# Nanobody swaps at a helical surface of a phycobilisome linker

How does a nanobody grip a mostly helical surface where charged and polar side chains lie among nonpolar ones? Covering nonpolar groups is usually favorable, but a polar group stripped of water needs a new partner. That was the problem posed by the PBS-linker domain of the phycocyanin-associated 32.1 kDa phycobilisome linker polypeptide (rod 2) from Synechocystis sp.

Target sequence: MTSLVSAQRLGIVAVDEAIPLELRSRSTEEEVDAVILAVYRQVLGNDHLMSQERLTSAESLLRGREISVRDFVRAVALSEVYRQKFFHSNPQNRFIELNYKHLLGRAPYDQSEIAFHTDLYHQGGYEAEINSYIDSVEYTENFGDWVVPYFRGFATQRNQKTVGFSRSFQVYRGYATSDR

Starting nanobody: QVQLVESGGGMVQPGGSLRLSCAASGFTFKEYWMSWVRRAPGKGPEWVSTIYAYSSTTSYADSVKGRFTISRDNAKNTLYLQMNSLKPEDTALYYCTAQRPQIRRGGLGALSYWGQGTQVTVSS

Structure prediction before any mutation:
């Protein structure tokens, strides 16, 4: 474990988001532990995890490579802990925003993405909502099966900013109009 | 060419069992949500069950919970529905469907493919 001594002295927590974590067949037990904790940090949104919040059975399967990192992320997002922290304590739009952050490493780009998930939840419930992020093309292209999701930063959003802005506005208006 | 071909339908007595299969080709099967939808005579389509992508969760309509089991074999590109304790009201044409969420294609753009269906008839 490497820490930034000056950052710790200033009370700044070292940022692990700069280097994506991947679970490999040759990963040591310490590296597996780091992957597990990184998933909890990313998906549950904090650095402090109570012992009852851990999914020990899923951790064991991941440690044995019987499930993928993607499957472990899915287990955490479908867990009672995730439901209580984010689903039951938030309005629907905020829950969708949190799912984007936790599972895709970004905020929603526009209202059309929020509307898509609003409709998806109404039609397919909690499981459809959660799996729609993890099973998406975007998830696969950025993280695949073995990379821990991470905050994708302003650089990714900045590179797409100009094109997405105008098209997103038009798509949202079209959807609302076509509902008739 | 996307193809979904259902099989395994037939006639069965109440309380009996059937296993439906759906052979898929023309797309990356493991990345798709697979579902069974049924249409009874004179009625609209009714969702039965979904199995999410990879080795993932399942969900069921209340009318079939505990009696039906959805599963998939990603190596064989095949979806299954094990139907136990069949009732006359399960009589329907059963469709295999495939879809994948495409969030960035302008909203509600789920790719949806349908098979031609296999008939299940439950009667004495």
């Amino acid at each position: 474990m490497t820490s930034l001594v000056s950052a710790q002295r200033l009370g700044i927590v070292a940022v692990d988001e700069a280097i994506p974590l991947e679970l490999r067949s040759r990963s040591t037990e310490e590296e597996v532990d780091a992957v597990i904790l990184a998933v909890y940090r990313q998906v549950l949104g904090n650095d402090h995890l109570m012992s009852q919040e851990r999914l020990t059975s899923a951790e064991s399967l991941l440690r044995g490579r019987e499930i993928s990192v993607r499957d472990f992320v899915r287990a955490v997002a479908l867990s009672e802990v995730y439901r209580q922290k984010f689903f039951h304590s938030n309005p629907q739009n905020r829950f969708i925003e949190l799912n984007y952050k936790h599972l895709l490493g970004r905020a929603p780009y526009d209202q059309s993405e929020i509307a898509f998930h609003t409709d998806l939840y109404h039609q397919g419930g909690y499981e459809a909502e959660i799996n729609s992020y993890i099973d998406s093309v975007e998830y696969t292209e950025n993280f695949g099966d073995w990379v821990v999701p991470y905050f994708r930063g302003f650089a990714t959003q900045r590179n797409q900013k100009t094109v997405g802005f105008s098209r997103s506005f038009q798509v949202y208006r079209g959807y609302a109009t076509s509902d008739r | 060419q996307v193809q979904l071909v259902e099989s395994g339908g037939g006639m069965v007595q109440p309380g009996g069992s059937l296993r439906l299969s759906c052979a898929a080709s023309g797309f990356t099967f493991k990345e798709y949500w697979m579902s069974w939808v049924r249409r009874a005579p004179g009625k609209g389509p009714e969702w039965v069950s979904t199995i999410y992508a990879y080795s993932s969760t399942t969900s069921y309509a209340d009318s079939v919970k505990g009696r039906f089991t959805i599963s998939r074999d990603n190596a064989k590109n095949t979806l299954y529905l094990q139907m136990n304790s069949l009732k006359p009201e399960d009589t329907a044409l059963y469709y295999c469907t495939a879809q994948r969420p495409q969030i960035r294609r302008g909203g509600l753009g789920a790719l949806s493919y349908w098979g031609q269906g296999t008939q299940v008839t439950v009667s004495s």

All structures and outcomes here were computed from models of the interface, not measured. Numbering runs sequentially along each chain, without an antibody scheme. Each round was built on, and compared with, the current lead, the best design up to that point.

## Round 1: P101I

P101I, in the binder's CDR3 loop, was predicted to improve binding. Proline had rested on target S132. In a shifted pose, isoleucine kept that contact, reached S136 and made a backbone-to-backbone hydrogen bond with target V137. Proline lacks an amide hydrogen and restricts the chain, so replacing it may have allowed this pairing. The swap was carried forward.

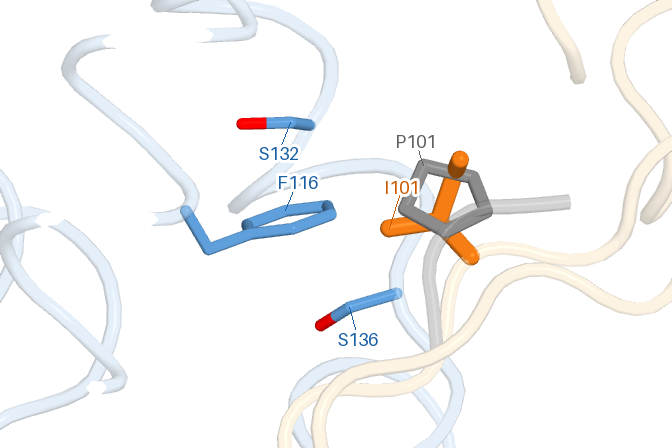
P101I with target F116, S132 and S136, showing the old side chain in gray, the new in orange and target residues in blue. Only one of the repeated predictions is pictured each time, with dashes for its possible hydrogen bonds; the discussion ignores those that don't recur across predictions.

## Round 2: T97Y

T97Y, at the base of CDR3, brought a large predicted loss. Threonine had no consistent target contact, and the variant could not be placed reliably, so contacts offer no explanation. The ring may have disturbed the loop's footing. T97 stayed.

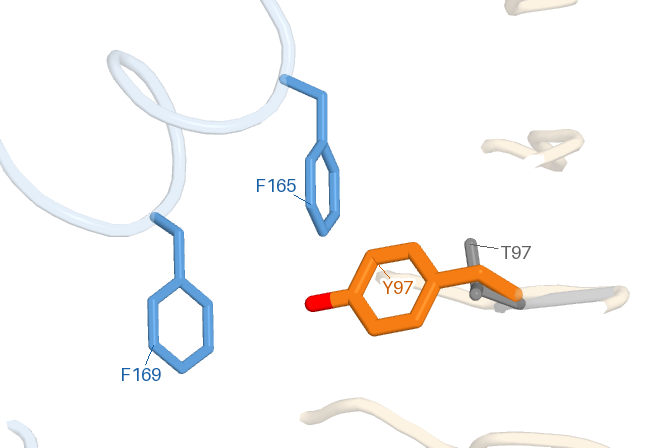
T97Y with target F165 and F169, the old binder overlaid on the new pose.

## Round 3: L108A

The CDR3 swap L108A scored about level with the current lead. Leucine had touched target S112, E113 and F116, and alanine lost only S112. Meanwhile binder I101 reached target F116, and binder R104 met target V137 and Y175, perhaps compensating. The current lead was unchanged.

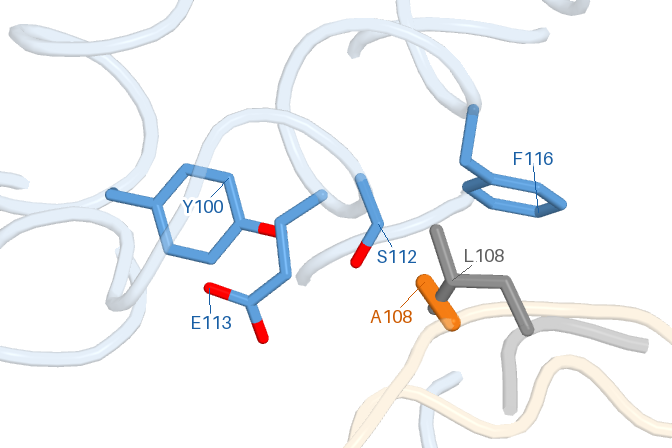
L108A with target Y100, S112, E113 and F116.

## Round 4: A53H

A53H, in CDR2, was predicted to impair binding severely and was dropped. Alanine had nestled against target D135 while its backbone hydrogen-bonded to target R74 and D135. Histidine yielded no dependable pose, possibly because so close an approach left no room for a ring.

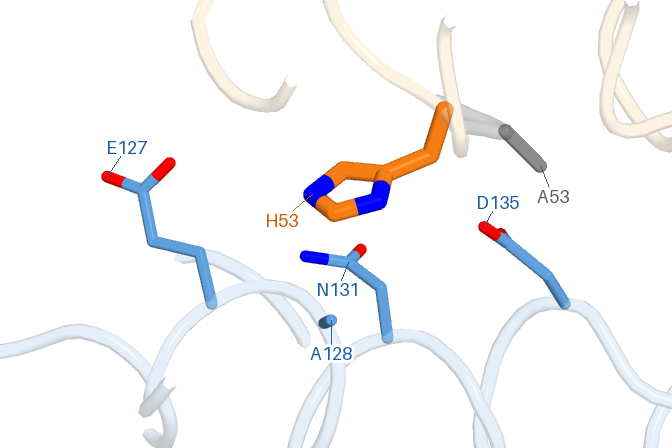
A53H overlaid, with target E127, A128, N131 and D135.

## Round 5: R100F and I103S

Together, R100F and I103S in CDR3 scored far below the current lead. Arginine had lain against target V137, and isoleucine against target Y100, L104, Y133 and S136. The variant's placement was uncertain. Serine would cover that largely nonpolar patch poorly, but either swap could have been responsible. Neither was kept.

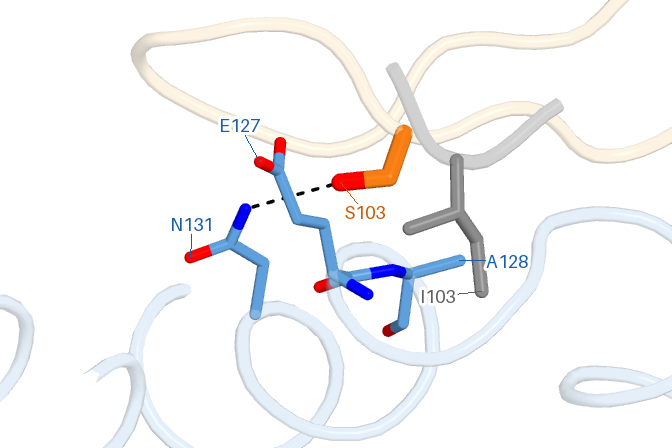
I103S overlaid, with target E127, A128 and N131.

## Round 6: I101F

A large predicted loss followed I101F in CDR3. Isoleucine's contacts with target S132, S136 and V137 gave way to a different pose, where phenylalanine met target F116, D119, L120 and Y172 and its backbone bonded to Q123. The ring probably did not fit where isoleucine had. I101 remained.

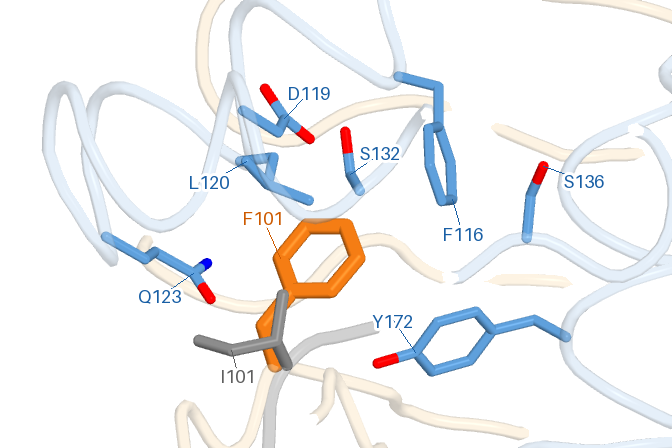
I101F with target F116, D119, L120, Q123, S132, S136 and Y172.

## Round 7: G107N and L108A

Pairing G107N with L108A in CDR3 produced a predicted gain. Asparagine grazed target E113, where glycine had made no lasting contact, and alanine again kept target E113 and F116 while losing S112. New hydrogen bonds joined binder I103's backbone to target E138's, and binder G106's backbone to target E113. Since L108A alone had been neutral, G107N or the combination probably helped by reshaping the loop. Both were carried forward.

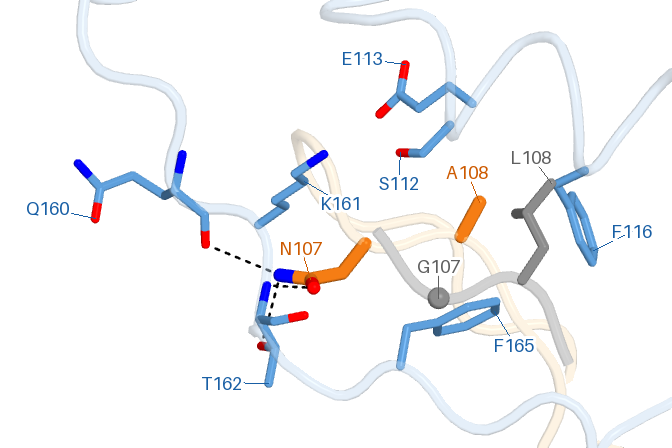
G107N and L108A with target S112, E113, F116, Q160, K161, T162 and F165.

## Round 8: N107H and S112H

N107H and S112H, both in the binder's CDR3, left predicted binding essentially unchanged. H107 skimmed target E113 as asparagine had, and binder position 112 had no regular partner before or after. Binder R105 gained a backbone hydrogen bond to target E138, while losses included binder K30's salt bridge to target D145. The pair was not adopted.

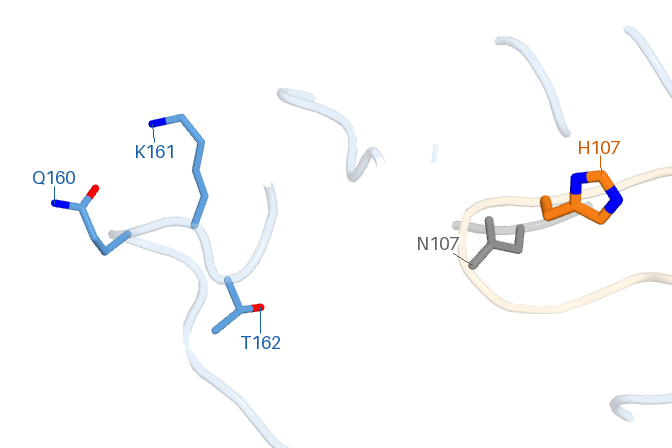
N107H with target Q160, K161 and T162.

## Round 9: A110W

With A110W in CDR3, the design scored far below the current lead. Alanine had no persistent target contact, and tryptophan gave no trustworthy pose. Its bulk may have crowded the loop, though contacts cannot confirm this. A110 was retained.

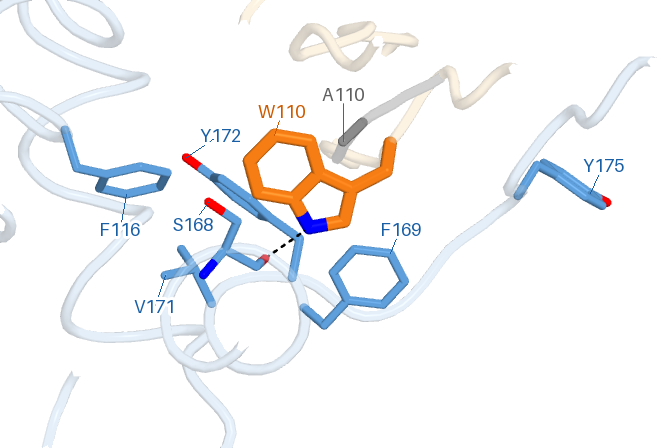
A110W overlaid, with target F116, S168, F169, V171, Y172 and Y175.

## Round 10: S112E

S112E, late in the binder's CDR3, caused a steep predicted loss and was discarded. Serine had not steadily engaged the target, and the variant found no convincing pose, leaving the cause unclear. Histidine had been tolerated here alongside N107H, so negative charge is a likelier culprit than size.

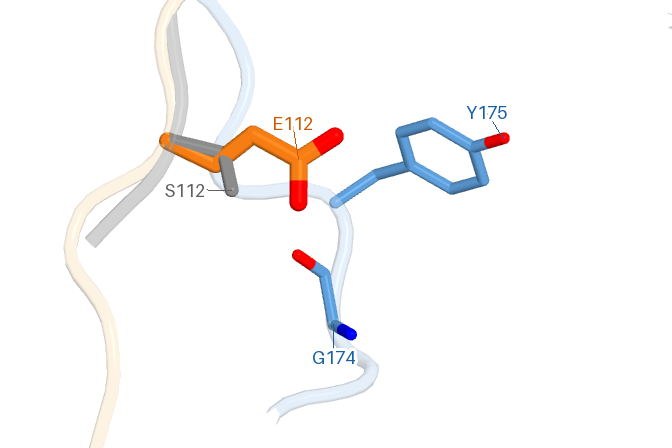
Binder S112E overlaid, with target G174 and Y175.

## Round 11: T57W and Q99L

T57W in CDR2 with Q99L in CDR3 scored above the current lead. Threonine had only brushed target R74, L78 and N131, whereas tryptophan settled on R74 and L78. Its broad ring suits both arginine's flat charged group and leucine's hydrocarbon. Binder position 99 had no steady contact in either form, which points toward W57, although L99 could have acted indirectly. Both were kept, despite losses that included binder Y54's hydrogen bond to target R70.

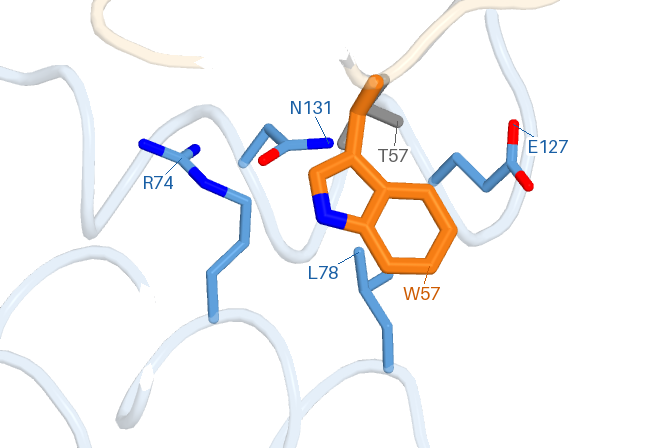
T57W with target R74, L78, E127 and N131.

## Round 12: T50W and A110Y

T50W in CDR2 and A110Y in CDR3 were jointly predicted to impair binding. Tryptophan reached target G124, where threonine had lacked a partner, and tyrosine pressed on target F116, which alanine had only grazed. However, the pose shifted, separating binder S55 from target R74 and breaking binder R105's backbone bond to target E138. The added packing apparently did not repay that disruption. Neither swap was kept.

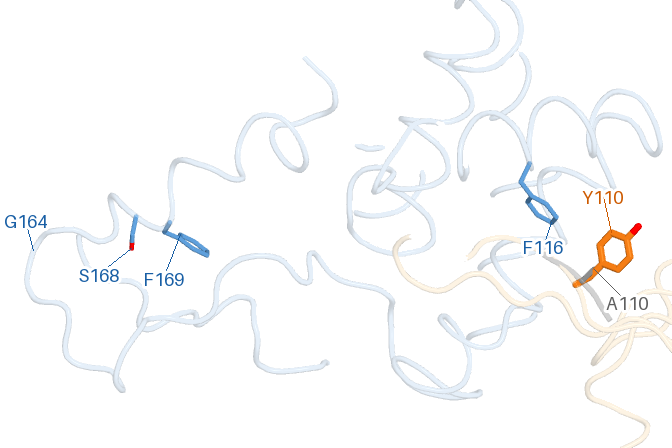
A110Y with target F116, G164, S168 and F169.

## Round 13: Y54W and R105Q

Combining Y54W in CDR2 with R105Q in CDR3 gave a predicted loss. Tryptophan preserved tyrosine's packing on target R70 and D135, but touched T140 without hydrogen-bonding to it. Glutamine retained the backbone bond to target E138, met target R106 and removed a positive charge near target R152. Binder Y52 also lost its bond to target A128's backbone. Lost hydrogen bonds may have outweighed the charge relief, but the swaps were not tested separately. Both were dropped.

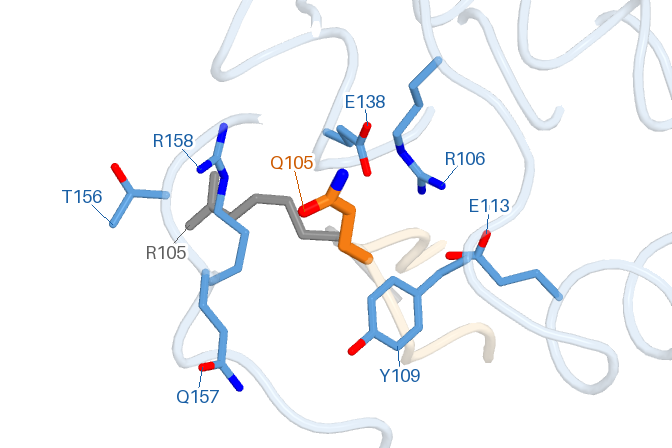
R105Q with target R106, Y109, E113, E138, T156, Q157 and R158.

## Round 14: A110I

A110I in CDR3 made little difference to predicted binding. Isoleucine turned alanine's faint contact with target F116 into firmer packing. The pose shifted, with binder R105 gaining target R180 and binder A108 losing target E113, perhaps an even trade. Alanine stayed.

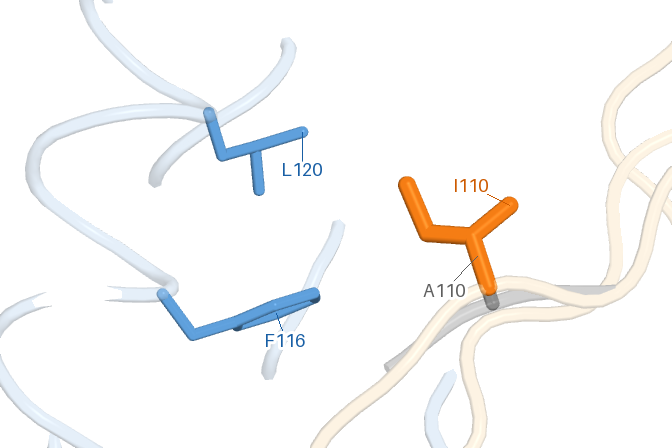
A110I overlaid, with target F116 and L120.

## Round 15: Y54K

Y54K in CDR2 was predicted to impair binding sharply. Tyrosine had lain against target R70 and D135 and hydrogen-bonded to T140. Lysine instead formed a salt bridge with target D145 but placed its positive charge beside R70. As the pose moved, binder Y52 lost contacts with target E127, A128 and N131. Repulsion and the missing ring plausibly both contributed, and Y54 was retained.

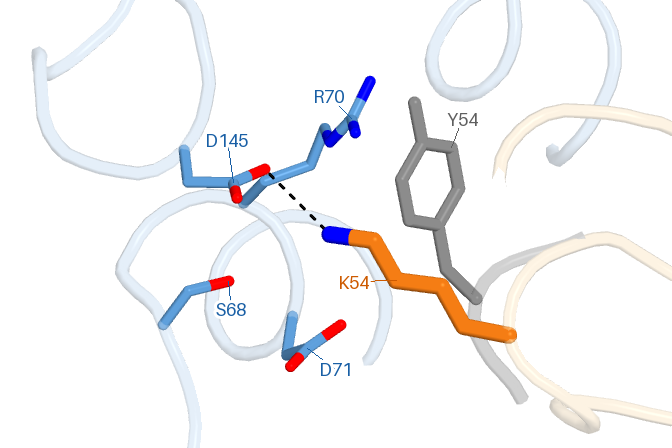
Y54K overlaid, with target S68, R70, D71 and D145.

## The resulting design and what this target favors

The best design carried T57W, Q99L, P101I, G107N and L108A. It scored far above the start, with moderate confidence in its predicted interface.

Final sequence: QVQLVESGGGMVQPGGSLRLSCAASGFTFKEYWMSWVRRAPGKGPEWVSTIYAYSSWTSYADSVKGRFTISRDNAKNTLYLQMNSLKPEDTALYYCTALRIQIRRGNAGALSYWGQGTQVTVSS

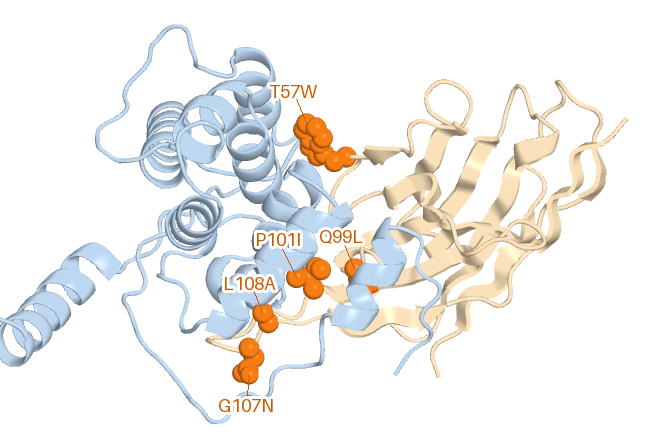
The whole final complex, with the target pale blue, the binder pale orange and side chains that differ from the start as orange spheres.

The predictions favor aromatic side chains that combine broad packing with hydrogen bonding. Binder W33 spanned target L120, A128, N131 and S132 and bonded to D135, while binder Y52 covered target E127, A128 and N131. Binder Y54 and W57 lay against target R70 and R74 respectively, with small A53 allowing a close backbone approach.

In CDR3, they favor a medium-sized aliphatic residue at 101 and a loop whose backbone can bond to target V137, E138 and E113, here through binder I101, I103, R105 and G106. Binder R104 supplied a positive partner for target E141, and alanine sufficed at binder 108 and 110.

They argue against rings at binder 53, 97 and 101, tryptophan at 110, lysine at 54 and glutamate at 112. An added contact was no guarantee of a predicted gain, especially when existing hydrogen bonds were lost along the way.